The binder in this study, a nanobody, covers a surface of the YolD-like protein made up of helical residues, parts of neighbouring strands and a short loop. All structures and binding effects here are model predictions, and experiments might show something different.

Target sequence: MENQSWGTPKIEGRGMVKWQPFASLPEQFIGISEMINDLNKVPKPIVSEDMWEQIERGLIHSMQTHEEILISYYRDGLIHDMYINVQHIEPMLKTIYCTDAFGLNTEFKFDELINMY

Starting nanobody: EVQLVESGGGLVQAGGSLRLSCAASGSIGLLNVMGWYRQAPGKQRVVVASITYGGSTNYSNSVKGRFTISRDNAKNTVYLQMNSLKPEDTAVYYCWLDTFPPTDYWGQGTQVTVSS

The two are predicted to dock like this:
């Protein structure tokens, strides 16, 4: 769904309509938040072969140099951006182990990655 | 499109050795896993051994100490050295490649038969 809101951005993790007021309410509003997220969901983007090569190189570069990289990933129907530092890549588990901007552990499956900046 | 070409199967007496080879054609990238599965008659295909691009290996318990997996990254080729073969190792052995992005490729299989 394309949404050019009237001063309200799409729900992409930030904005006045990220539904923080709804999330502060108990379980009666959890269903409303999920319903709004469903309206903003997009199909998984098709990632070009050139982009896959760029992602692969960027992941290896971040792991070797300890440099932060900016990625986009697709999860639960939504596209997210995140700065990460790659700590370990485990091809047997198809998993990339990272730290986020706060130093907290996070991980991605290979097939969740769709872009690298 | 990647193609896997296996060789090295055959008939061998128990206690003998065979070496399987599998070459991948085309570009397979860096973050890949190569390995071997086998399928005995009437059974499901199961993992035998795997090796990452960086050389990390994994073996099923039934082959540890007898089989050795290795790879030559310049040739995109994986090898399985099978020593101390037993009749229960009789199976069709399939070369396997898993790439980044995740896509499984399979060889056509090579028969290994271990006679008593």
């Amino acid at each position: 769904m394309e949404n050019q809101s009237w001063g309200t951005p799409k729900i992409e993790g930030r904005g006045m309509v990220k539904w923080q007021p709804f999330a502060s309410l108990p379980e009666q509003f959890i269903g409303i938040s999920e319903m709004i997220n469903d309206l903003n969901k997009v199909p998984k983007p098709i990632v070009s072969e050139d982009m896959w090569e760029q992602i692969e190189r960027g992941l290896i570069h971040s792991m070797q140099t300890h440099e932060e990289i900016l990625i986009s990933y697709y999860r639960d129907g939504l596209i997210h951006d995140m700065y990460i530092n790659v700590q370990h890549i485990e091809p047997m588990l198809k998993t990339i182990y990272c730290t986020d901007a706060f130093g907290l552990n996070t991980e991605f499956k290979f097939d969740e990655l769709i872009n690298m900046y | 499109e990647v193609q896997l070409v296996e060789s090295g199967g055959g008939l061998v007496q128990a206690g003998g050795s065979l070496r399987l080879s599998c070459a991948a054609s085309g570009s397979i990238g860096l973050l890949n896993v190569m390995g071997w599965y086998r399928q005995a008659p009437g059974k499901q295909r199961v993992v035998v051994a795997s090796i990452t691009y960086g050389g990390s290996t994994n073996y099923s318990n039934s082959v540890k100490g007898r089989f050795t997996i290795s790879r030559d990254n310049a040739k995109n080729t994986v090898y399985l050295q099978m020593n101390s073969l037993k009749p229960e190792d009789t199976a069709v052995y399939y070369c396997w490649l898993d790439t980044f992005p995740p896509t499984d490729y399979w060889g056509q299989g090579t028969q290994v038969t271990v006679s008593s």

Residues are numbered sequentially along each chain, not by an antibody scheme. Every mutation is in the nanobody, and each variant is built from and compared with the incumbent, the best design so far.

## Variant 1: T52S

Should I expect T52S to boost binding?

Result: No, expect about the same binding, so the starting design remains the incumbent. Thr52 in CDR2 rests against the target's loop residues Pro91 and Met92. Serine, a methyl group smaller, only grazes them, which suggests that this close fit contributes little.

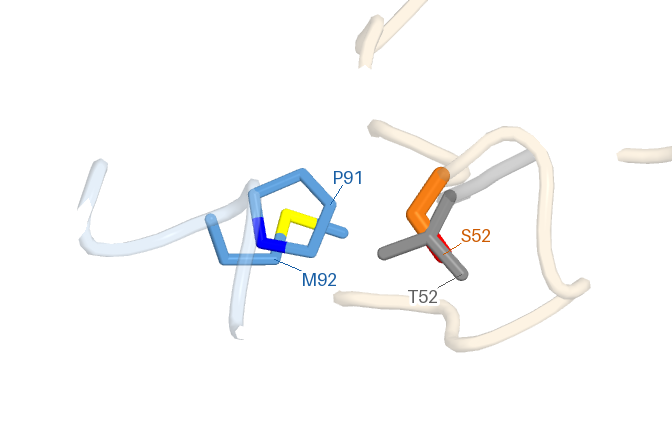
T52S beside target Pro91 and Met92, with the old side chain in grey, the new one in orange and target residues in blue. Here and below, any dashes link polar atoms that lie close in one sampled model; only those that persist from model to model count as bonds in the text.

## Variant 2: G29V

How is the predicted favourability of binding affected by G29V?

Result: It goes down, and the mutation is dropped. Gly29 in CDR1 just brushes the target's Glu56, and with valine no reliable bound arrangement emerges. A branched side chain may disturb the loop where the binder's Leu30 and Leu31 make backbone hydrogen bonds to Glu56.

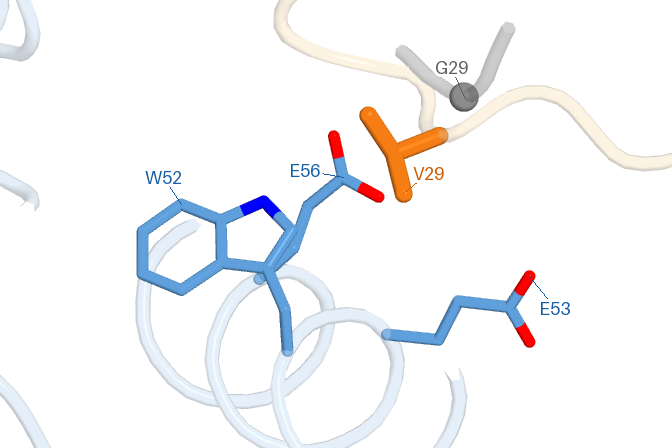
G29V with target Trp52, Glu53 and Glu56.

## Variant 3: D98Q

Does D98Q damage the interface between this binder and the target?

Result: Yes, predicted binding suffers, and aspartate stays. Asp98 in CDR3 lies against the target's Lys94 and forms a salt bridge with it. The glutamine variant cannot be placed with confidence. Glutamine is polar but neutral, so the missing negative charge is a plausible cause.

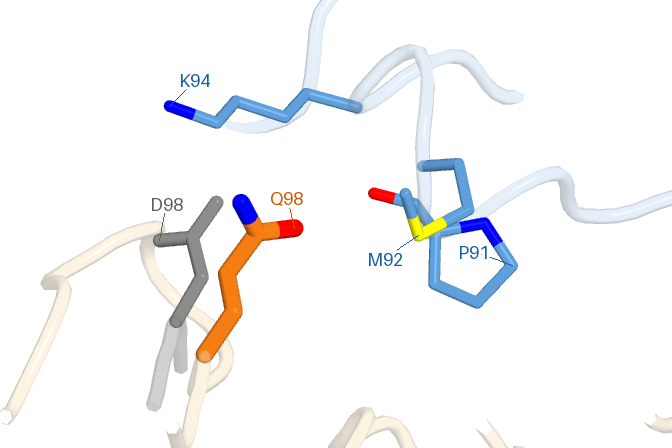
D98Q with target Pro91, Met92 and Lys94.

## Variant 4: F100I

Should I expect F100I to strengthen binding?

Result: No, expect a decline, so the incumbent stands. Phe100 in CDR3 nestles against the target's helical residues Trp52, Ile55, Glu56, Leu59 and Phe110. Isoleucine leaves the binding geometry uncertain. Although hydrophobic, it probably cannot cover this largely nonpolar patch as a flat ring does.

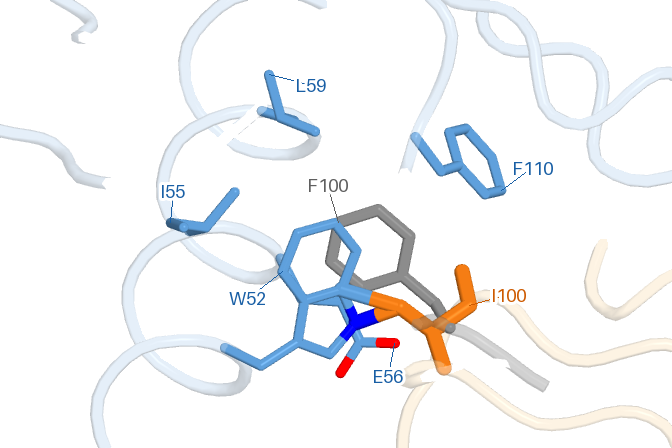
F100I with target Trp52, Ile55, Glu56, Leu59 and Phe110.

## Variant 5: F100L

How does F100L affect the computed favourability of binding?

Result: It goes down, and phenylalanine is kept. Leucine branches further from the backbone than isoleucine, yet it too yields no dependable complex. Hydrophobicity alone seems insufficient to replace the ring's contacts with the target's Trp52, Phe110 and their neighbours.

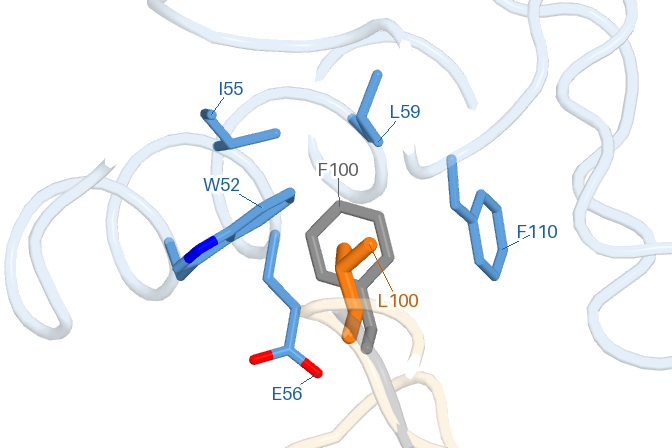
F100L with target Trp52, Ile55, Glu56, Leu59 and Phe110.

## Variant 6: Y53E

Can you tell me whether Y53E damages the interface?

Result: No damage is predicted, but no gain either, so the incumbent stays. Tyr53 in CDR2 leans on the target's Pro91, whereas glutamate finds no lasting partner. The binder's Leu30 also stops packing against target Glu56. The tyrosine contact appears dispensable.

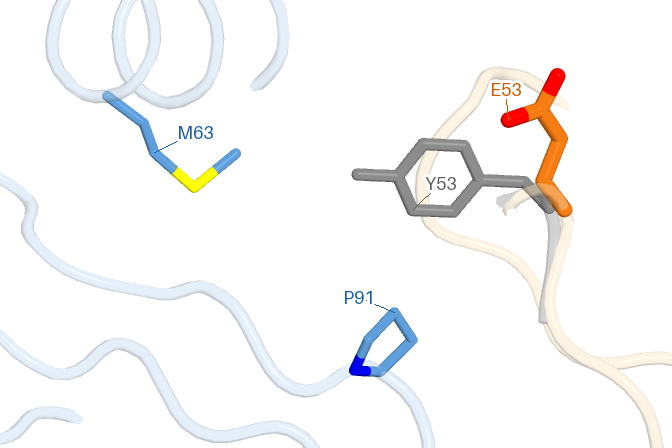
Y53E with target Met63 and Pro91.

## Variant 7: Y53R

Should I expect Y53R to boost binding?

Result: Yes, a boost is predicted, and this variant becomes the incumbent. Arginine gives up tyrosine's contact with target Pro91 and forms no stable replacement, so the contacts do not explain the gain. Longer-range attraction to this acidic target is possible, although glutamate here carried no clear penalty.

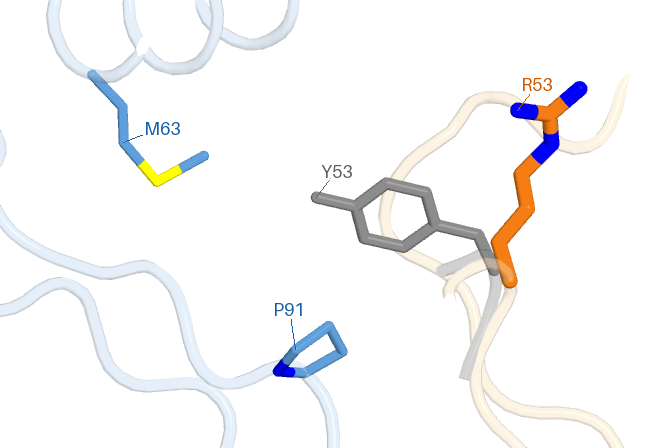
Y53R with target Met63 and Pro91.

## Variant 8: V33I

How is the modelled favourability of binding affected by V33I?

Result: It goes down, so valine remains. Both Val33 in CDR1 and its replacement sit against the target's Pro91 and Met92. However, the binder's Leu31 loses a contact with target Phe110 that it has in the incumbent. The extra carbon may crowd a snug site and shift the loop.

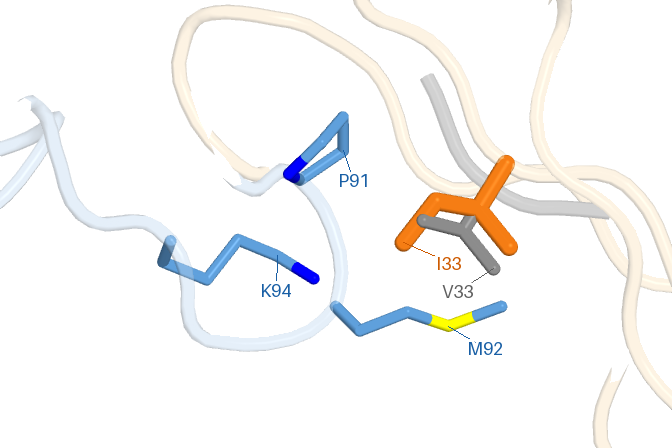
V33I with target Pro91, Met92 and Lys94.

## Variant 9: T99K

Does T99K harm the interface with the target?

Result: No, it is predicted to benefit binding, and it joins Y53R in the new incumbent. Thr99 in CDR3 has no consistent partner, while the long, positively charged lysine forms a salt bridge with the target's helical Glu49. That pairing probably outweighs the contact lost between binder Pro102 and target Phe110.

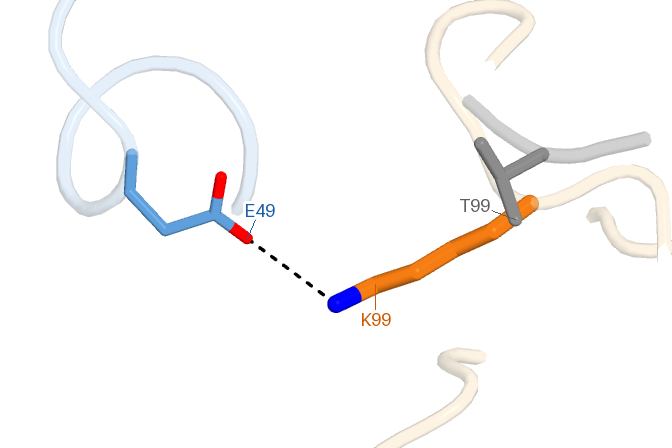
T99K with target Glu49.

## Variant 10: L31N

Should I expect L31N to improve binding?

Result: No, expect a steep decline, and the mutation is discarded. Leu31 in CDR1 fits against the target's Glu56, Ile60, Ile89 and Phe110, while its backbone hydrogen-bonds to Glu56. With asparagine, the model cannot settle on a complex. A polar amide presumably suits these mostly greasy surroundings poorly.

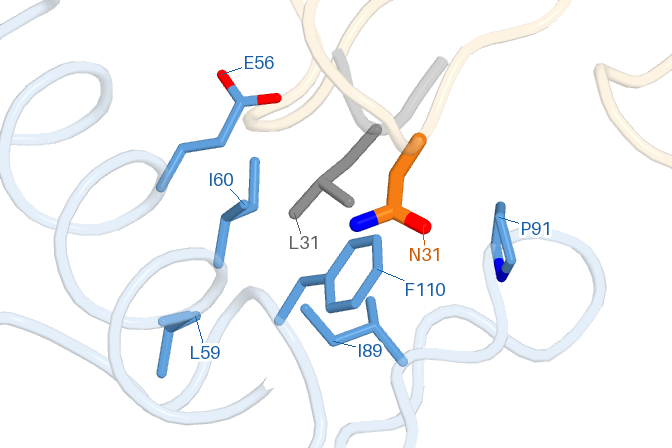
L31N with target Glu56, Leu59, Ile60, Ile89, Pro91 and Phe110.

## Variant 11: F100K

What does F100K do to the predicted favourability of binding?

Result: It is essentially unaffected, and the incumbent keeps phenylalanine. Of the ring's target partners, lysine retains only Trp52. It instead lies along Ser48 and Glu49 and hydrogen-bonds to the backbone of Val47.

Elsewhere, binder Ser27 gains a hydrogen bond to target Glu53, and binder Lys99 a backbone hydrogen bond with Trp52. The target's Lys94 packs against Asp98 in place of Pro102. This alternative arrangement may make up for the missing ring.

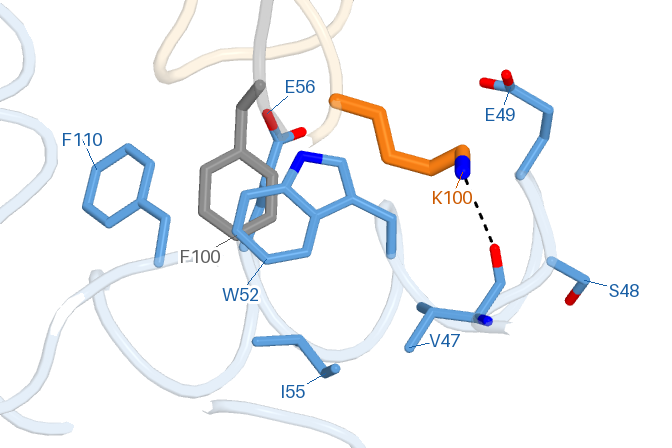
F100K with target Val47, Ser48, Glu49, Trp52, Ile55, Glu56 and Phe110.

## Variant 12: S56V

Would you be able to tell me whether S56V damages the interface?

Result: No, predicted binding holds, and the incumbent is unchanged. Ser56 in CDR2 skims the target's Met92, and valine makes only glancing contact with Met92 and Glu90. The position is probably too peripheral for a small hydrophobic group to matter.

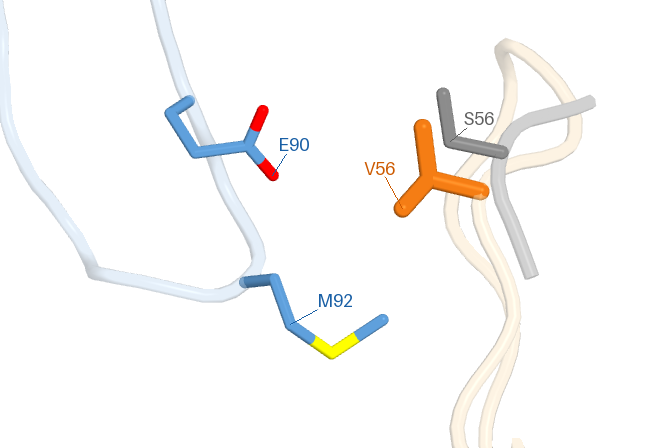
S56V with target Glu90 and Met92.

## Variant 13: L31R

Should I expect L31R to boost binding?

Result: No, expect a large decline, so leucine stays. Its packing against the target's Ile60, Ile89 and Phe110 gives way to an unreliable model of the complex. Although target Glu56 is close, arginine fares much as asparagine does, suggesting that this site needs a nonpolar side chain.

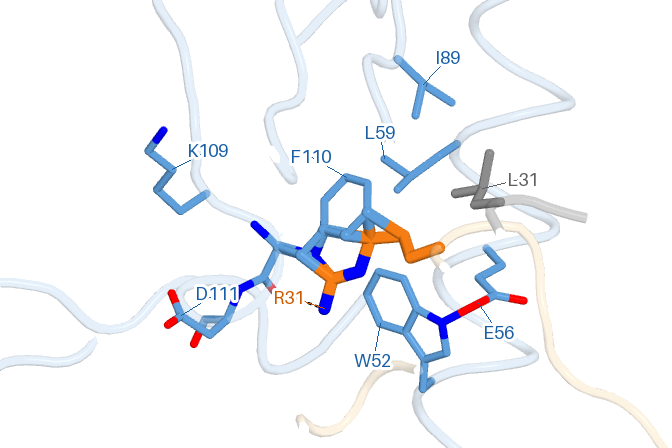
L31R with target Trp52, Glu56, Leu59, Ile89 and Phe110.

## Variant 14: P102G

How is the computed favourability of binding affected by P102G?

Result: It hardly moves, and proline is retained. In the incumbent, Pro102 in CDR3 touches the target's Lys94, whereas glycine has no regular contact. The binder's Phe100 loses touch with target Ile55, Glu56 and Leu59, while its Asn58 gains a contact with Met92. The contacts leave it unclear why these losses cost so little.

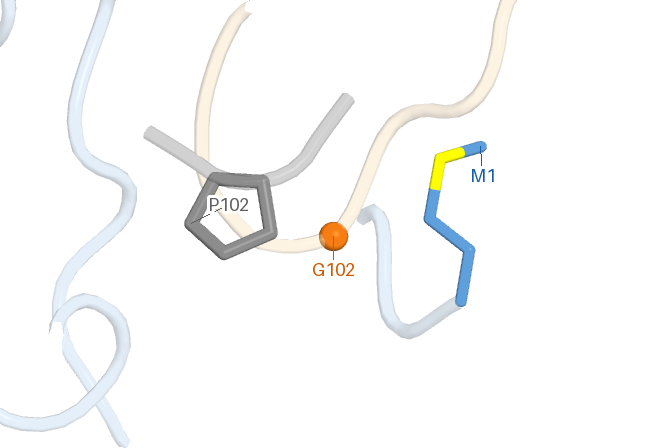
P102G, with the old binder laid onto the new pose and target Met1 drawn.

## Variant 15: D98G

Does D98G damage the interface?

Result: Yes, predicted binding suffers severely, and the incumbent stands. Glycine loses the salt bridge to the target's Lys94 and makes no persistent contact. The bridge from binder Lys99 to Glu49 also goes, as does the packing of binder Leu31 on Phe110 and binder Thr52 on Met92.

The binder's Asp104 now pairs with Lys94 and its Trp96 meets Met92, apparently without making up the loss. Taken with D98Q, this points to a need for negative charge at position 98, and glycine's flexibility may add to the cost.

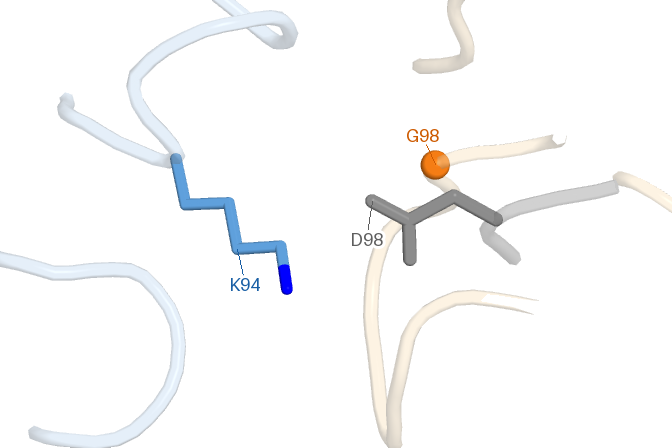
D98G with target Lys94.

## Variant 16: P101A

Should I expect P101A to strengthen binding?

Result: Yes, a boost is predicted, and the incumbent now carries P101A alongside Y53R and T99K. Alanine keeps the contact that Pro101 in CDR3 makes with the target's Trp52. Binder Pro102 moves from target Lys94 to Trp52, and binder Lys99 gains a backbone hydrogen bond with Lys94. Removing proline's rigid ring may let the loop settle more comfortably.

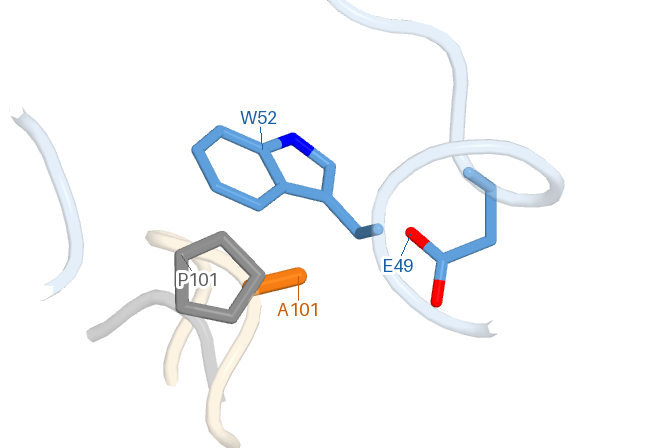
P101A with target Glu49 and Trp52.

## Variant 17: F100R

How does F100R affect the modelled favourability of binding?

Result: It goes down sharply, and the mutation is dropped. Arginine keeps the target's Trp52 and Phe110 but leaves Ile55, Glu56 and Leu59. It reaches Val47 and Asp111 and hydrogen-bonds to the backbones of Phe110, Asp111 and Leu113. Binder Ser27 also bonds to target Glu53.

However, the binder's Ala101 and Pro102 come off Trp52, and Lys99 loses its backbone bond with Lys94. The new polar contacts seem a poor trade for this packing. Lysine's neutral outcome involved different contacts and a loop that still had Pro101.

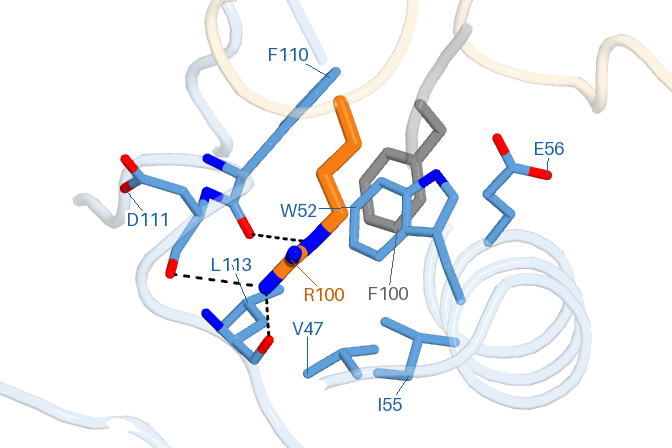
F100R with target Val47, Trp52, Ile55, Glu56, Phe110, Asp111 and Leu113.

## Variant 18: F100H

Can you tell me whether F100H harms the interface?

Result: Yes, predicted binding suffers, and phenylalanine stays. Histidine touches the target's Trp52, Phe110 and Asp111, but not Ile55, Glu56 or Leu59. As with arginine, binder Ser27 gains a bond to Glu53, while Ala101 and Pro102 leave Trp52 and Lys99 loses its backbone bond with Lys94. The smaller, more polar ring probably fills the patch less well.

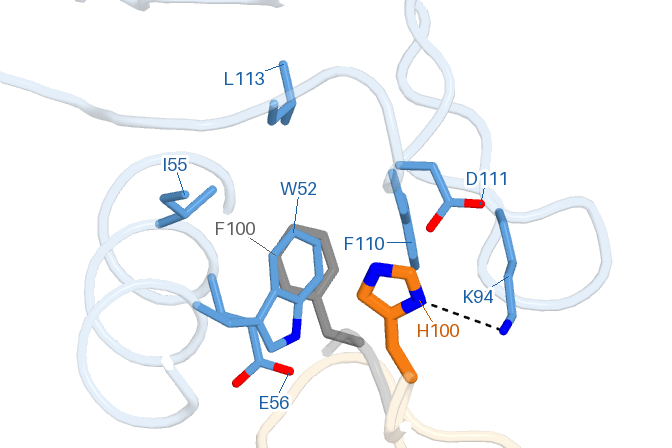
F100H with target Trp52, Ile55, Glu56, Lys94, Phe110, Asp111 and Leu113.

## What this target wants

The best design is variant 16, combining Y53R, T99K and P101A. It is predicted to bind far better than the starting nanobody, and its interface is modelled with confidence.

Final nanobody: EVQLVESGGGLVQAGGSLRLSCAASGSIGLLNVMGWYRQAPGKQRVVVASITRGGSTNYSNSVKGRFTISRDNAKNTVYLQMNSLKPEDTAVYYCWLDKFAPTDYWGQGTQVTVSS

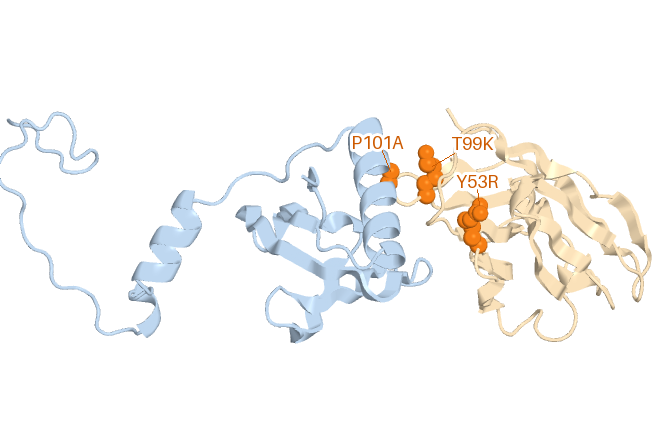
The final complex, with the target in pale blue, the binder in pale orange and side chains that differ from the start as orange spheres.

The predictions favour an interface carried by CDR1 and CDR3. Binder Leu31 supplies nonpolar packing on target Ile60 and Ile89, and the backbones of Leu30 and Leu31 bond to Glu56. Phe100 covers the patch around target Trp52, Ile55, Leu59 and Phe110, where only lysine, binding differently, matches it.

They also favour complementary charges, with binder Asp98 facing target Lys94 and binder Lys99 facing target Glu49. Alanine is preferred to proline at 101, and arginine helps at 53 for reasons the contacts do not reveal. Positions 52, 56 and 102 tolerate the substitutions tried.

The changes to avoid, according to the predictions, are added bulk at 29 or 33, polar or charged side chains at 31, loss of the acid at 98, and isoleucine, leucine, histidine or especially arginine at 100.